# A helical minibinder against a response regulator domain

A lysine on a target loop is the landmark of this site, meeting two aspartates and a leucine of the starting binder. The target is a response regulatory domain-containing protein from Alphaproteobacteria, and the binder is an 85-residue miniprotein. All structures and effects on binding described here are computed, not measured, and may be mistaken.

Target sequence: MAVDYSKLSILIVEDDTFTRGLIRKVLKEIGVRSISESSNGKDGLMEVVRTRPDIVFCDIHMAPMNGKQFLQGVRGIKVKDVDKTPVIFLTGDADLSTVRFAKEHNVNGYLVKPISLAKLRDSIDAVVSSNVGMTQWLT

Starting binder: SEELKKKAEEKQEEFQKQLQKFLDERDAGDKPVSEETKASLRKAAIEHVEAEQEVAEALGGETDEAFIANMLKEIALKLIEEANQ

Structure prediction before any mutation:
């Protein structure tokens, strides 16, 4: 089953304008048509509550709300399946403390920068194939 | 203290209940969210923050739980403001 990327709604939470723009461009090339952006964790959390995206890509190192606090916020909202929103971390390295935090808080994956089309597509495919609630996005 | 943590947990549960009620009324779309529902959500958000702050003070500082409660309160207040328009 192949993913129909044109039906996915994706939120990018990343404070670096260049990185955020790059991710947006690569997602468009993959075929994602619904892309939202936030430059910090607080605005990102608001956007998740408002729009309930299918997948969130979130940078770990942000302020005023870092990526770990952002994830805790999402998992703390038990209404409308907000707490089940798939979150994929973006990180500059793959250290064991970040991986352990992600597993403890049910993060859905992480990507080590630099970002590539293959990495983004593979992470989306993995989330969609493992999330029963997303079977409607398969072709 | 265990009593403070239990109180914070109860306030968190009440906040979730009131947020659910607010979102259900908004999503129904046939009339504005009632003033009672907005007031109840505002009250629950404030009480959740207060309870988490008491836990943080007992632990000698700030906690992620208190920080997140403040962010959730800001979100709730923004949702109420949007519903007033």
């Amino acid at each position: 089953m192949a993913v129909d990327y044109s039906k996915l709604s994706i939120l990018i939470v990343e404070d670096d304008t260049f990185t955020r723009g790059l991710i947006r461009k690569v997602l468009k090339e993959i075929g994602v048509r619904s892309i939202s952006e936030s430059s910090n964790g607080k605005d990102g959390l608001m956007e998740v509550v408002r729009t309930r995206p299918d997948i969130v890509f979130c940078d770990i190192h942000m302020a005023p709300m870092n990526g770990k606090q952002f994830l805790q916020g999402v998992r703390g909202i038990k209404v409308k399946d907000v707490d089940k929103t798939p979150v994929i971390f973006l990180t500059g390295d793959a250290d064991l403390s970040t991986v352990r935090f992600a597993k403890e808080h049910n993060v859905n994956g992480y990507l080590v920068k630099p970002i590539s089309l293959a990495k983004l597509r593979d992470s989306i495919d993995a989330v969609v194939s493992s999330n029963v609630g997303m079977t409607q996005w398969l072709t | 203290s265990e009593e403070l943590k239990k109180k914070a947990e109860e306030k968190q549960e009440e906040f979730q209940k009131q947020l659910q009620k607010f979102l259900d009324e908004r999503d129904a779309g046939d009339k504005p969210v009632s003033e009672e529902t907005k007031a109840s959500l505002r009250k629950a958000a404030i009480e959740h923050v207060e309870a988490e702050q008491e836990v943080a003070e007992a632990l000698g500082g700030e906690t992620d739980e208190a920080f997140i409660a403040n962010m959730l309160k800001e979100i709730a207040l923004k949702l109420i403001e949007e519903a007033n328009q």

Binder helix 1 follows the target from Gly76 to that lysine, Lys80. Helix 3 covers the target helix running from Lys42 to Arg50 and also reaches target Met65 and Gln69. Each candidate is made from, and compared with, the parent sequence, meaning the best design up to that point.

## Helix 3 and the target's helical face

The first candidate combines F67V and E74D. Binder Phe67 rests against target Met65 and Gln69, while Glu74 forms a salt bridge with target Lys42. The pair is predicted to be tolerated, with no gain, and the parent sequence stays. Valine only grazes Gln69, but aspartate keeps the salt bridge, suggesting some latitude in side-chain size here.

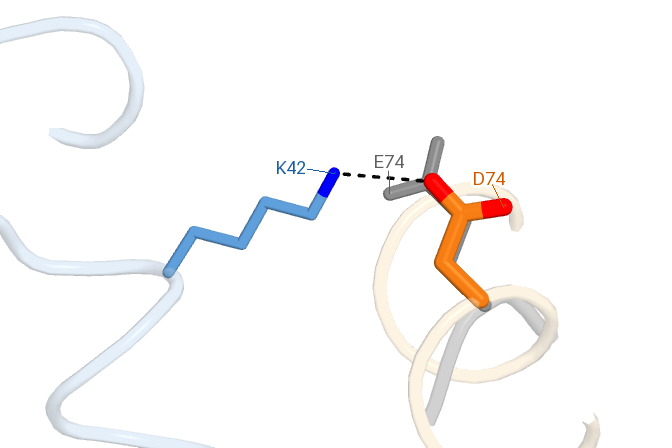
E74D beside target Lys42, with the old side chain in gray, the new one in orange and the target in blue. Dashes in these pictures mark polar contacts in a single prediction; the discussion ignores those that don't recur across predictions.

M71Q replaces a binder methionine lying against target Lys42 and Met65. This substitution is expected to enhance affinity and enters the parent sequence. Glutamine retains only the Met65 contact; its polar amide may be better suited to the neighbourhood of a charged lysine.

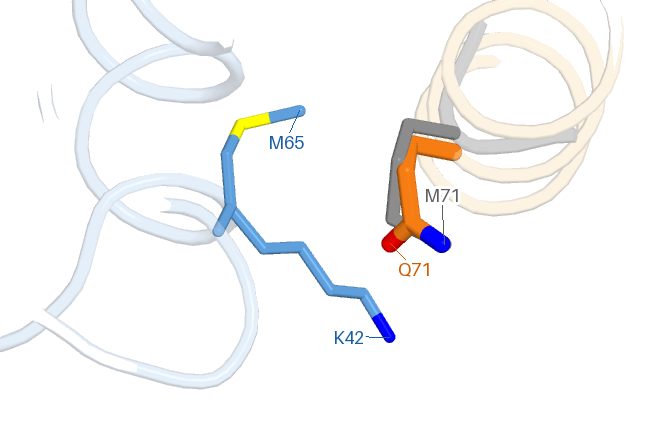
M71Q with target Lys42 and Met65.

I75H alters the isoleucine seated on target Leu45 and Met46. By the model, the candidate is far less likely to bind. No reliable bound arrangement emerges, perhaps because a flat, polar ring fits this hydrophobic patch poorly.

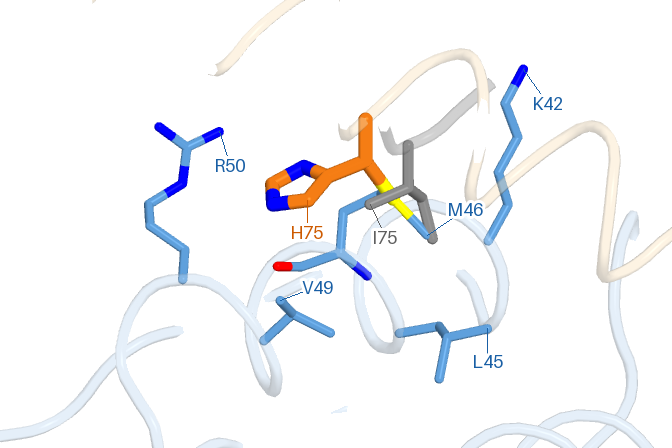
I75H with target Lys42, Leu45, Met46, Val49 and Arg50.

E74Q and K78F change the binder glutamate paired with target Lys42 and the binder lysine lying along target Met46. Together they are predicted to be damaging. Gln74 has no lasting partner, Phe78 still meets Met46, and binder Leu79 shifts from Met46 to target Arg50. The lost salt bridge is a plausible cause, though neither substitution is tested alone.

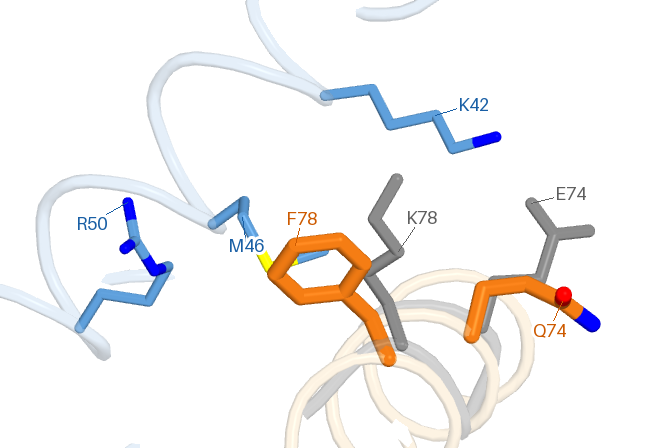
K78F and E74Q with target Lys42, Met46 and Arg50.

Binder Leu72 spans target Leu45 and Ile77, and L72S puts a serine there. The change is expected to reduce affinity. Serine scarcely reaches Ile77 and loses Leu45, probably leaving a hydrophobic space unfilled.

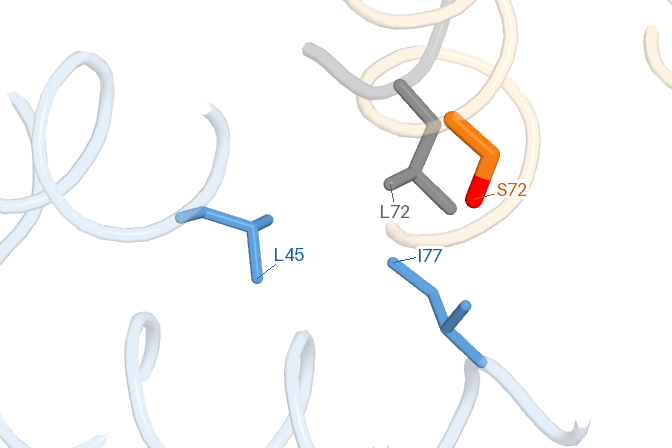
L72S with target Leu45 and Ile77.

## The two ends of the helix 1 contact

R26D and D27F come together. Binder Arg26 hydrogen-bonds to the backbone of target Arg50, and Asp27 forms salt bridges with target Arg52 and Lys80. The model rates this candidate less likely to bind. Asp26 makes no stable contact, Phe27 merely brushes Arg52, and binder Gln16 and Leu72 lose their packing against target Ile77 and Leu45, respectively. Removing two salt bridges may be the main cost, but the substitutions cannot be separated here.

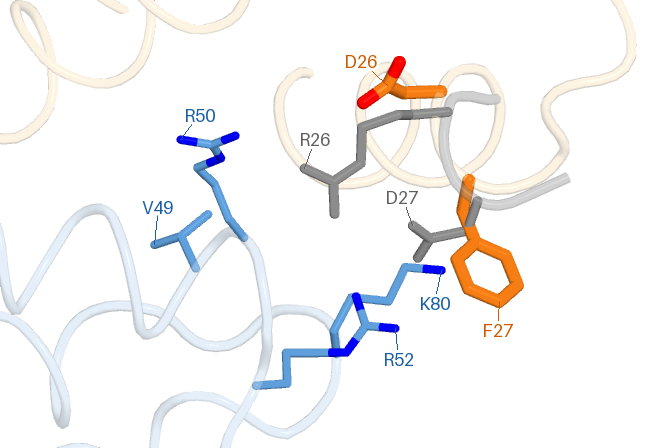
D27F and R26D with target Val49, Arg50, Arg52 and Lys80.

Q12K and R26K replace a glutamine that skims target Gly76 and the arginine bonded to the target's Arg50 backbone. The combination is predicted to be advantageous, and both substitutions are carried forward. Each lysine touches its predecessor's partner only lightly. Binder Gln16 trades target Ile77 for Val79, which binder Leu19 releases. These contacts do not explain the gain or show which lysine supplies it.

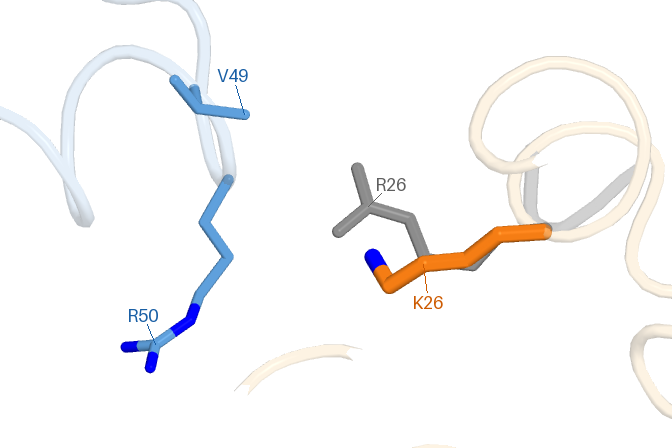
R26K with target Val49 and Arg50.

K12L exchanges the new lysine at the edge of target Gly76 for leucine. Expected affinity is about the same, so the parent sequence keeps Lys12. Leucine is equally peripheral. Binder Leu19 and Gln71 pick up target Val79 and Lys42, respectively, while Gln16 loses its hydrogen bond to Gly76. A positive charge at position 12 appears dispensable.

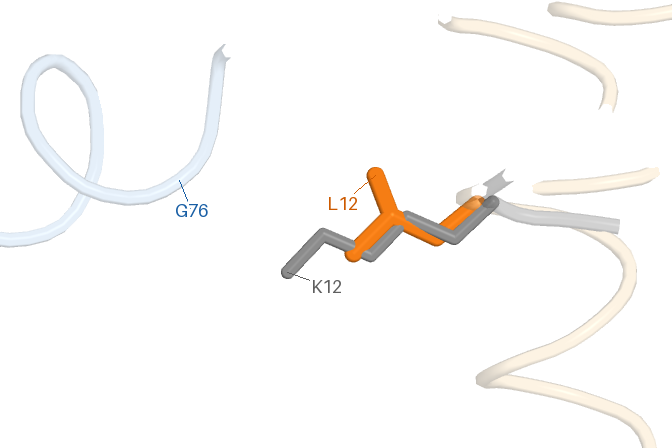
K12L with target Gly76.

## Binder aspartates at the rim

D64Y replaces an aspartate in faint contact with target Gln69 and Gln72. The substitution is predicted to be damaging. Tyrosine lies against both glutamines and hydrogen-bonds to the target backbone at Gln69 and Gly73, and binder Leu79 gains target Arg50. However, binder Gln16, Ile68 and Leu72 lose interactions with target Gly76, Gln72 and Leu45, respectively. The ring may win its local contacts by unsettling the wider interface.

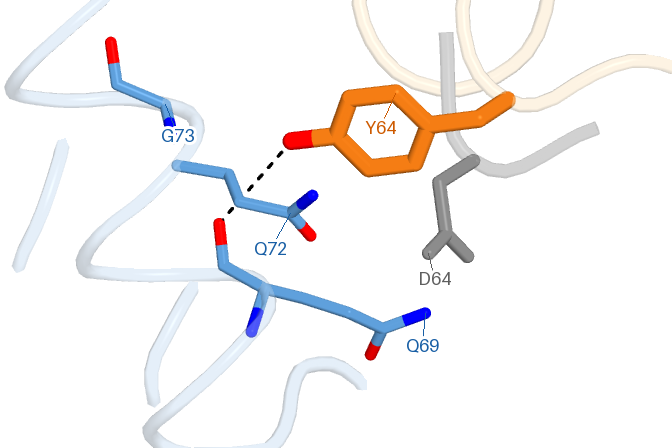
D64Y with target Gln69, Gln72 and Gly73.

With D27Y, the aspartate bridging target Arg52 and Lys80 changes on its own. This candidate is less likely to bind, by the model. Tyrosine makes only glancing contact with target Arg50 and Arg52, and binder Gln16 slips off target Val79. As with the earlier phenylalanine, an aromatic ring seems a poor replacement for an acid between two basic residues.

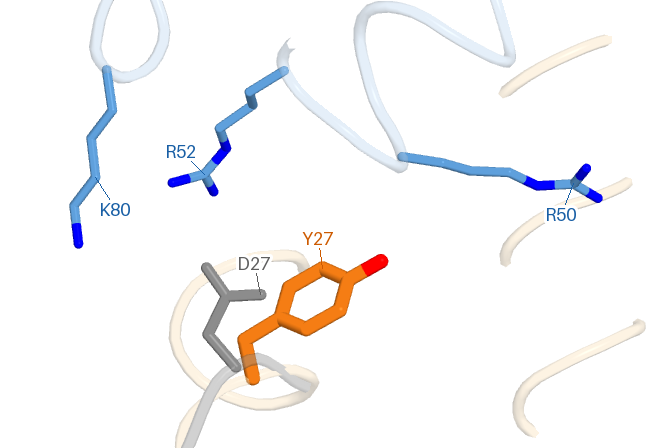
D27Y with target Arg50, Arg52 and Lys80.

## Around target Leu45, Ile77 and Val79

L72K puts lysine in place of the leucine touching target Leu45 and Ile77. A reduction in affinity is expected. Lysine keeps Ile77, presumably through its hydrocarbon stem, but misses Leu45. Binder Leu19 and Ile68 gain target Val79 and Gly73, respectively, and Gln16 loses its bond to target Gly76. As with serine, incomplete hydrophobic packing is a likely cause.

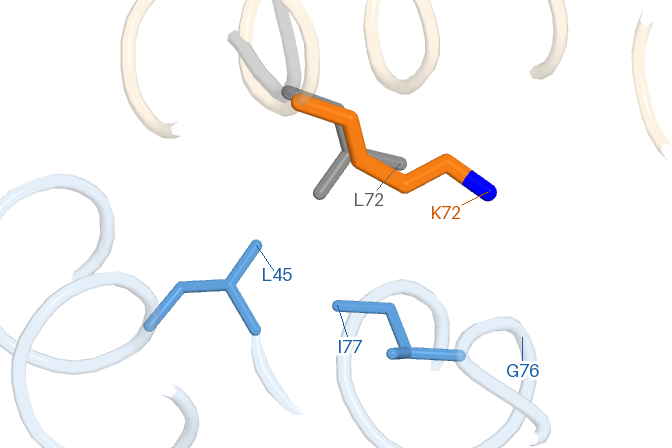
L72K with target Leu45, Gly76 and Ile77.

L72D swaps that same leucine, between target Leu45 and Ile77, for aspartate. It is predicted to be severely damaging. Aspartate hardly meets Ile77, binder Leu19 replaces Gln16 against target Val79, and binder Ile68 moves from target Gln72 to Gln69 and Gly73. Being short like serine and charged like lysine, aspartate probably pays both for poor packing and for shielding a charge from water.

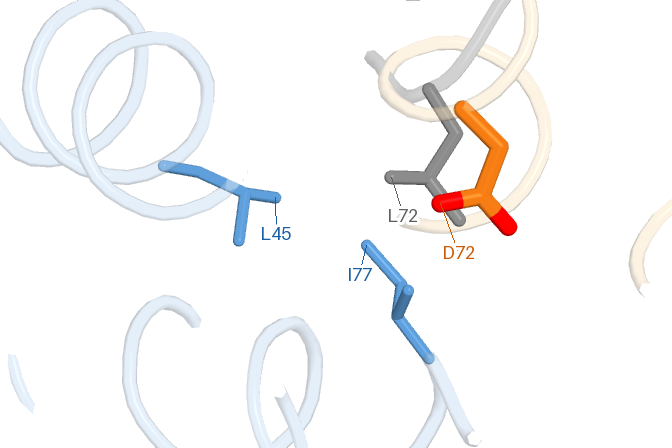
L72D with target Leu45 and Ile77.

Q20M changes a binder glutamine that leans on target Val79. The model finds the candidate much less likely to bind and cannot place it with confidence. Methionine might seem a natural partner for valine, so the original contact does not explain this result.

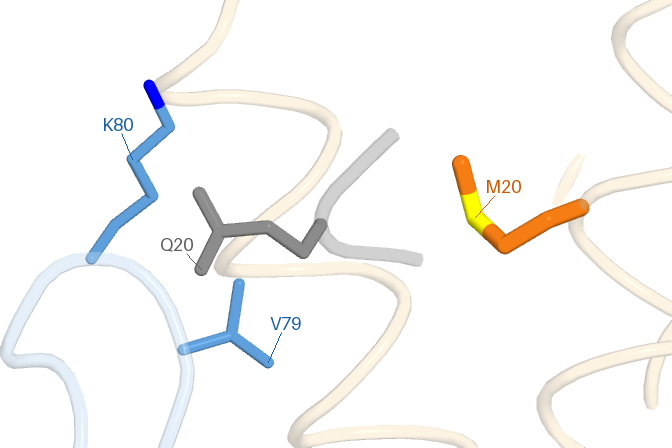
Q20M laid onto the parent's pose, with target Val79 and Lys80.

## Along the contact face of helix 3

D64S and I75Y alter the aspartate near target Gln69 and Gln72 and the isoleucine on target Leu45 and Met46. The pair is expected to reduce affinity sharply, and no dependable complex is obtained. Given the histidine result, a ring at position 75 is the likelier cause, although the serine may contribute.

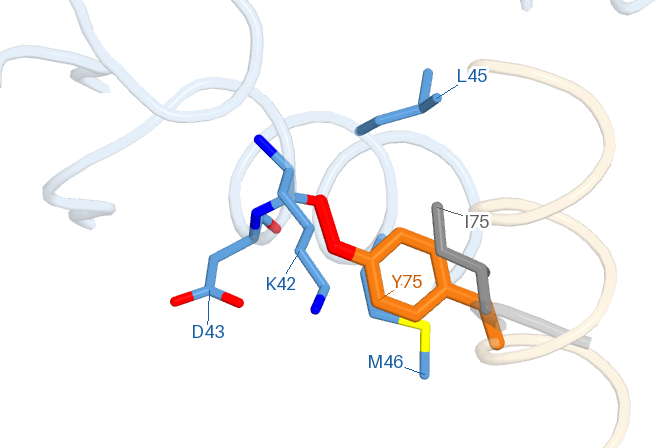
I75Y with target Lys42, Asp43, Leu45 and Met46.

F67N substitutes asparagine for the ring covering target Met65 and Gln69. The change is predicted to be damaging. Asparagine holds no consistent contact, although binder Ile75 gains target Val49. Since valine is tolerated in an earlier pair, nonpolar character may matter more here than size.

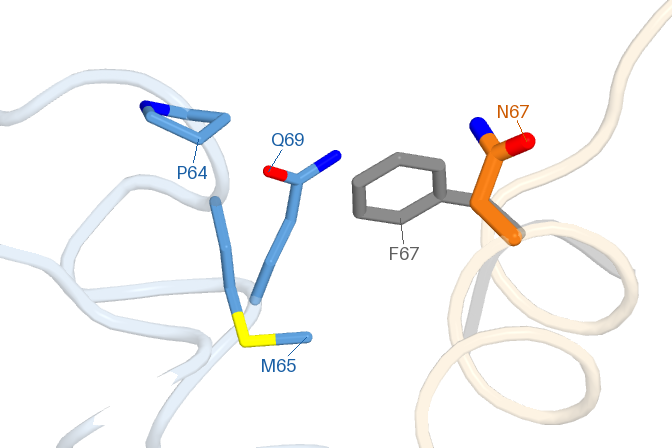
F67N with target Pro64, Met65 and Gln69.

## Helix 1 and the target loop backbone

Q16N and Q20E change two binder glutamines. Gln16 hydrogen-bonds to the backbone of target Gly76 and rests against target Lys78 and Val79, while Gln20 also touches Val79. By the model, this candidate is far less likely to bind. Its placement is too uncertain to read contacts from, and this result alone cannot assign the loss to either substitution.

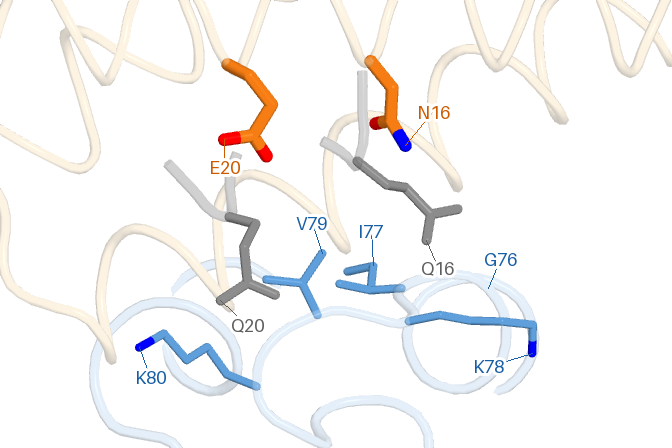
Q16N and Q20E laid onto the parent's pose, with target Gly76, Ile77, Lys78, Val79 and Lys80.

Q16N alone shortens the side chain facing target Gly76, Lys78 and Val79 by one methylene. It is expected to enhance affinity greatly and is adopted. Asparagine hydrogen-bonds to the target backbone at both Gly76 and Lys78 and nestles against Ile77, Lys78 and Val79. Binder Lys12 now settles on Gly76, and Leu19 on Val79. The shorter amide probably lets helix and loop fit more closely. This also implicates Q20E in the preceding loss, alone or through its combination with Q16N.

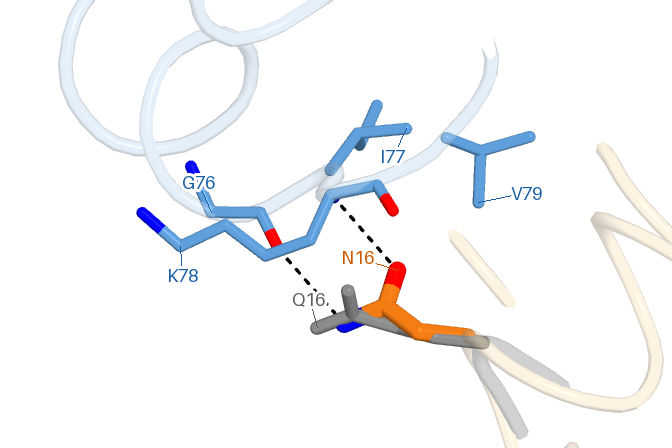
Q16N with target Gly76, Ile77, Lys78 and Val79.

## The whole interface

The best design carries Q12K, Q16N, R26K and M71Q. By the model, it is far more likely to bind than the starting sequence, and its interface is predicted with confidence.

Final binder: SEELKKKAEEKKEEFNKQLQKFLDEKDAGDKPVSEETKASLRKAAIEHVEAEQEVAEALGGETDEAFIANQLKEIALKLIEEANQ

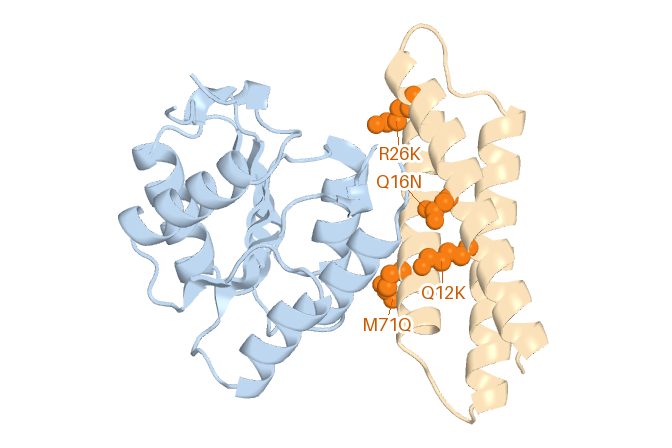
The final complex, with the target in pale blue, the binder in pale orange and side chains that differ from the start as orange spheres.

On binder helix 1, the predictions favor asparagine at 16 to engage the target loop's backbone, glutamine at 20 beside target Val79, and aspartate at 27 between target Arg52 and Lys80. On helix 3, they favor aliphatic side chains around target Leu45, Met46 and Ile77, namely leucine at 72 and isoleucine at 75. Glutamine is preferred to methionine at 71, with more tentative support for a nonpolar residue at 67 and an acid at 74 facing target Lys42. Binder Asp24 and Glu82 form modelled salt bridges with target Lys80 and Arg50, respectively, but are untested.

The predictions argue against polar or charged residues at 72, rings at 75, aromatics at 27, and methionine or glutamate at 20. They also disfavor tyrosine at 64, where added local contacts come with losses across the rest of the interface.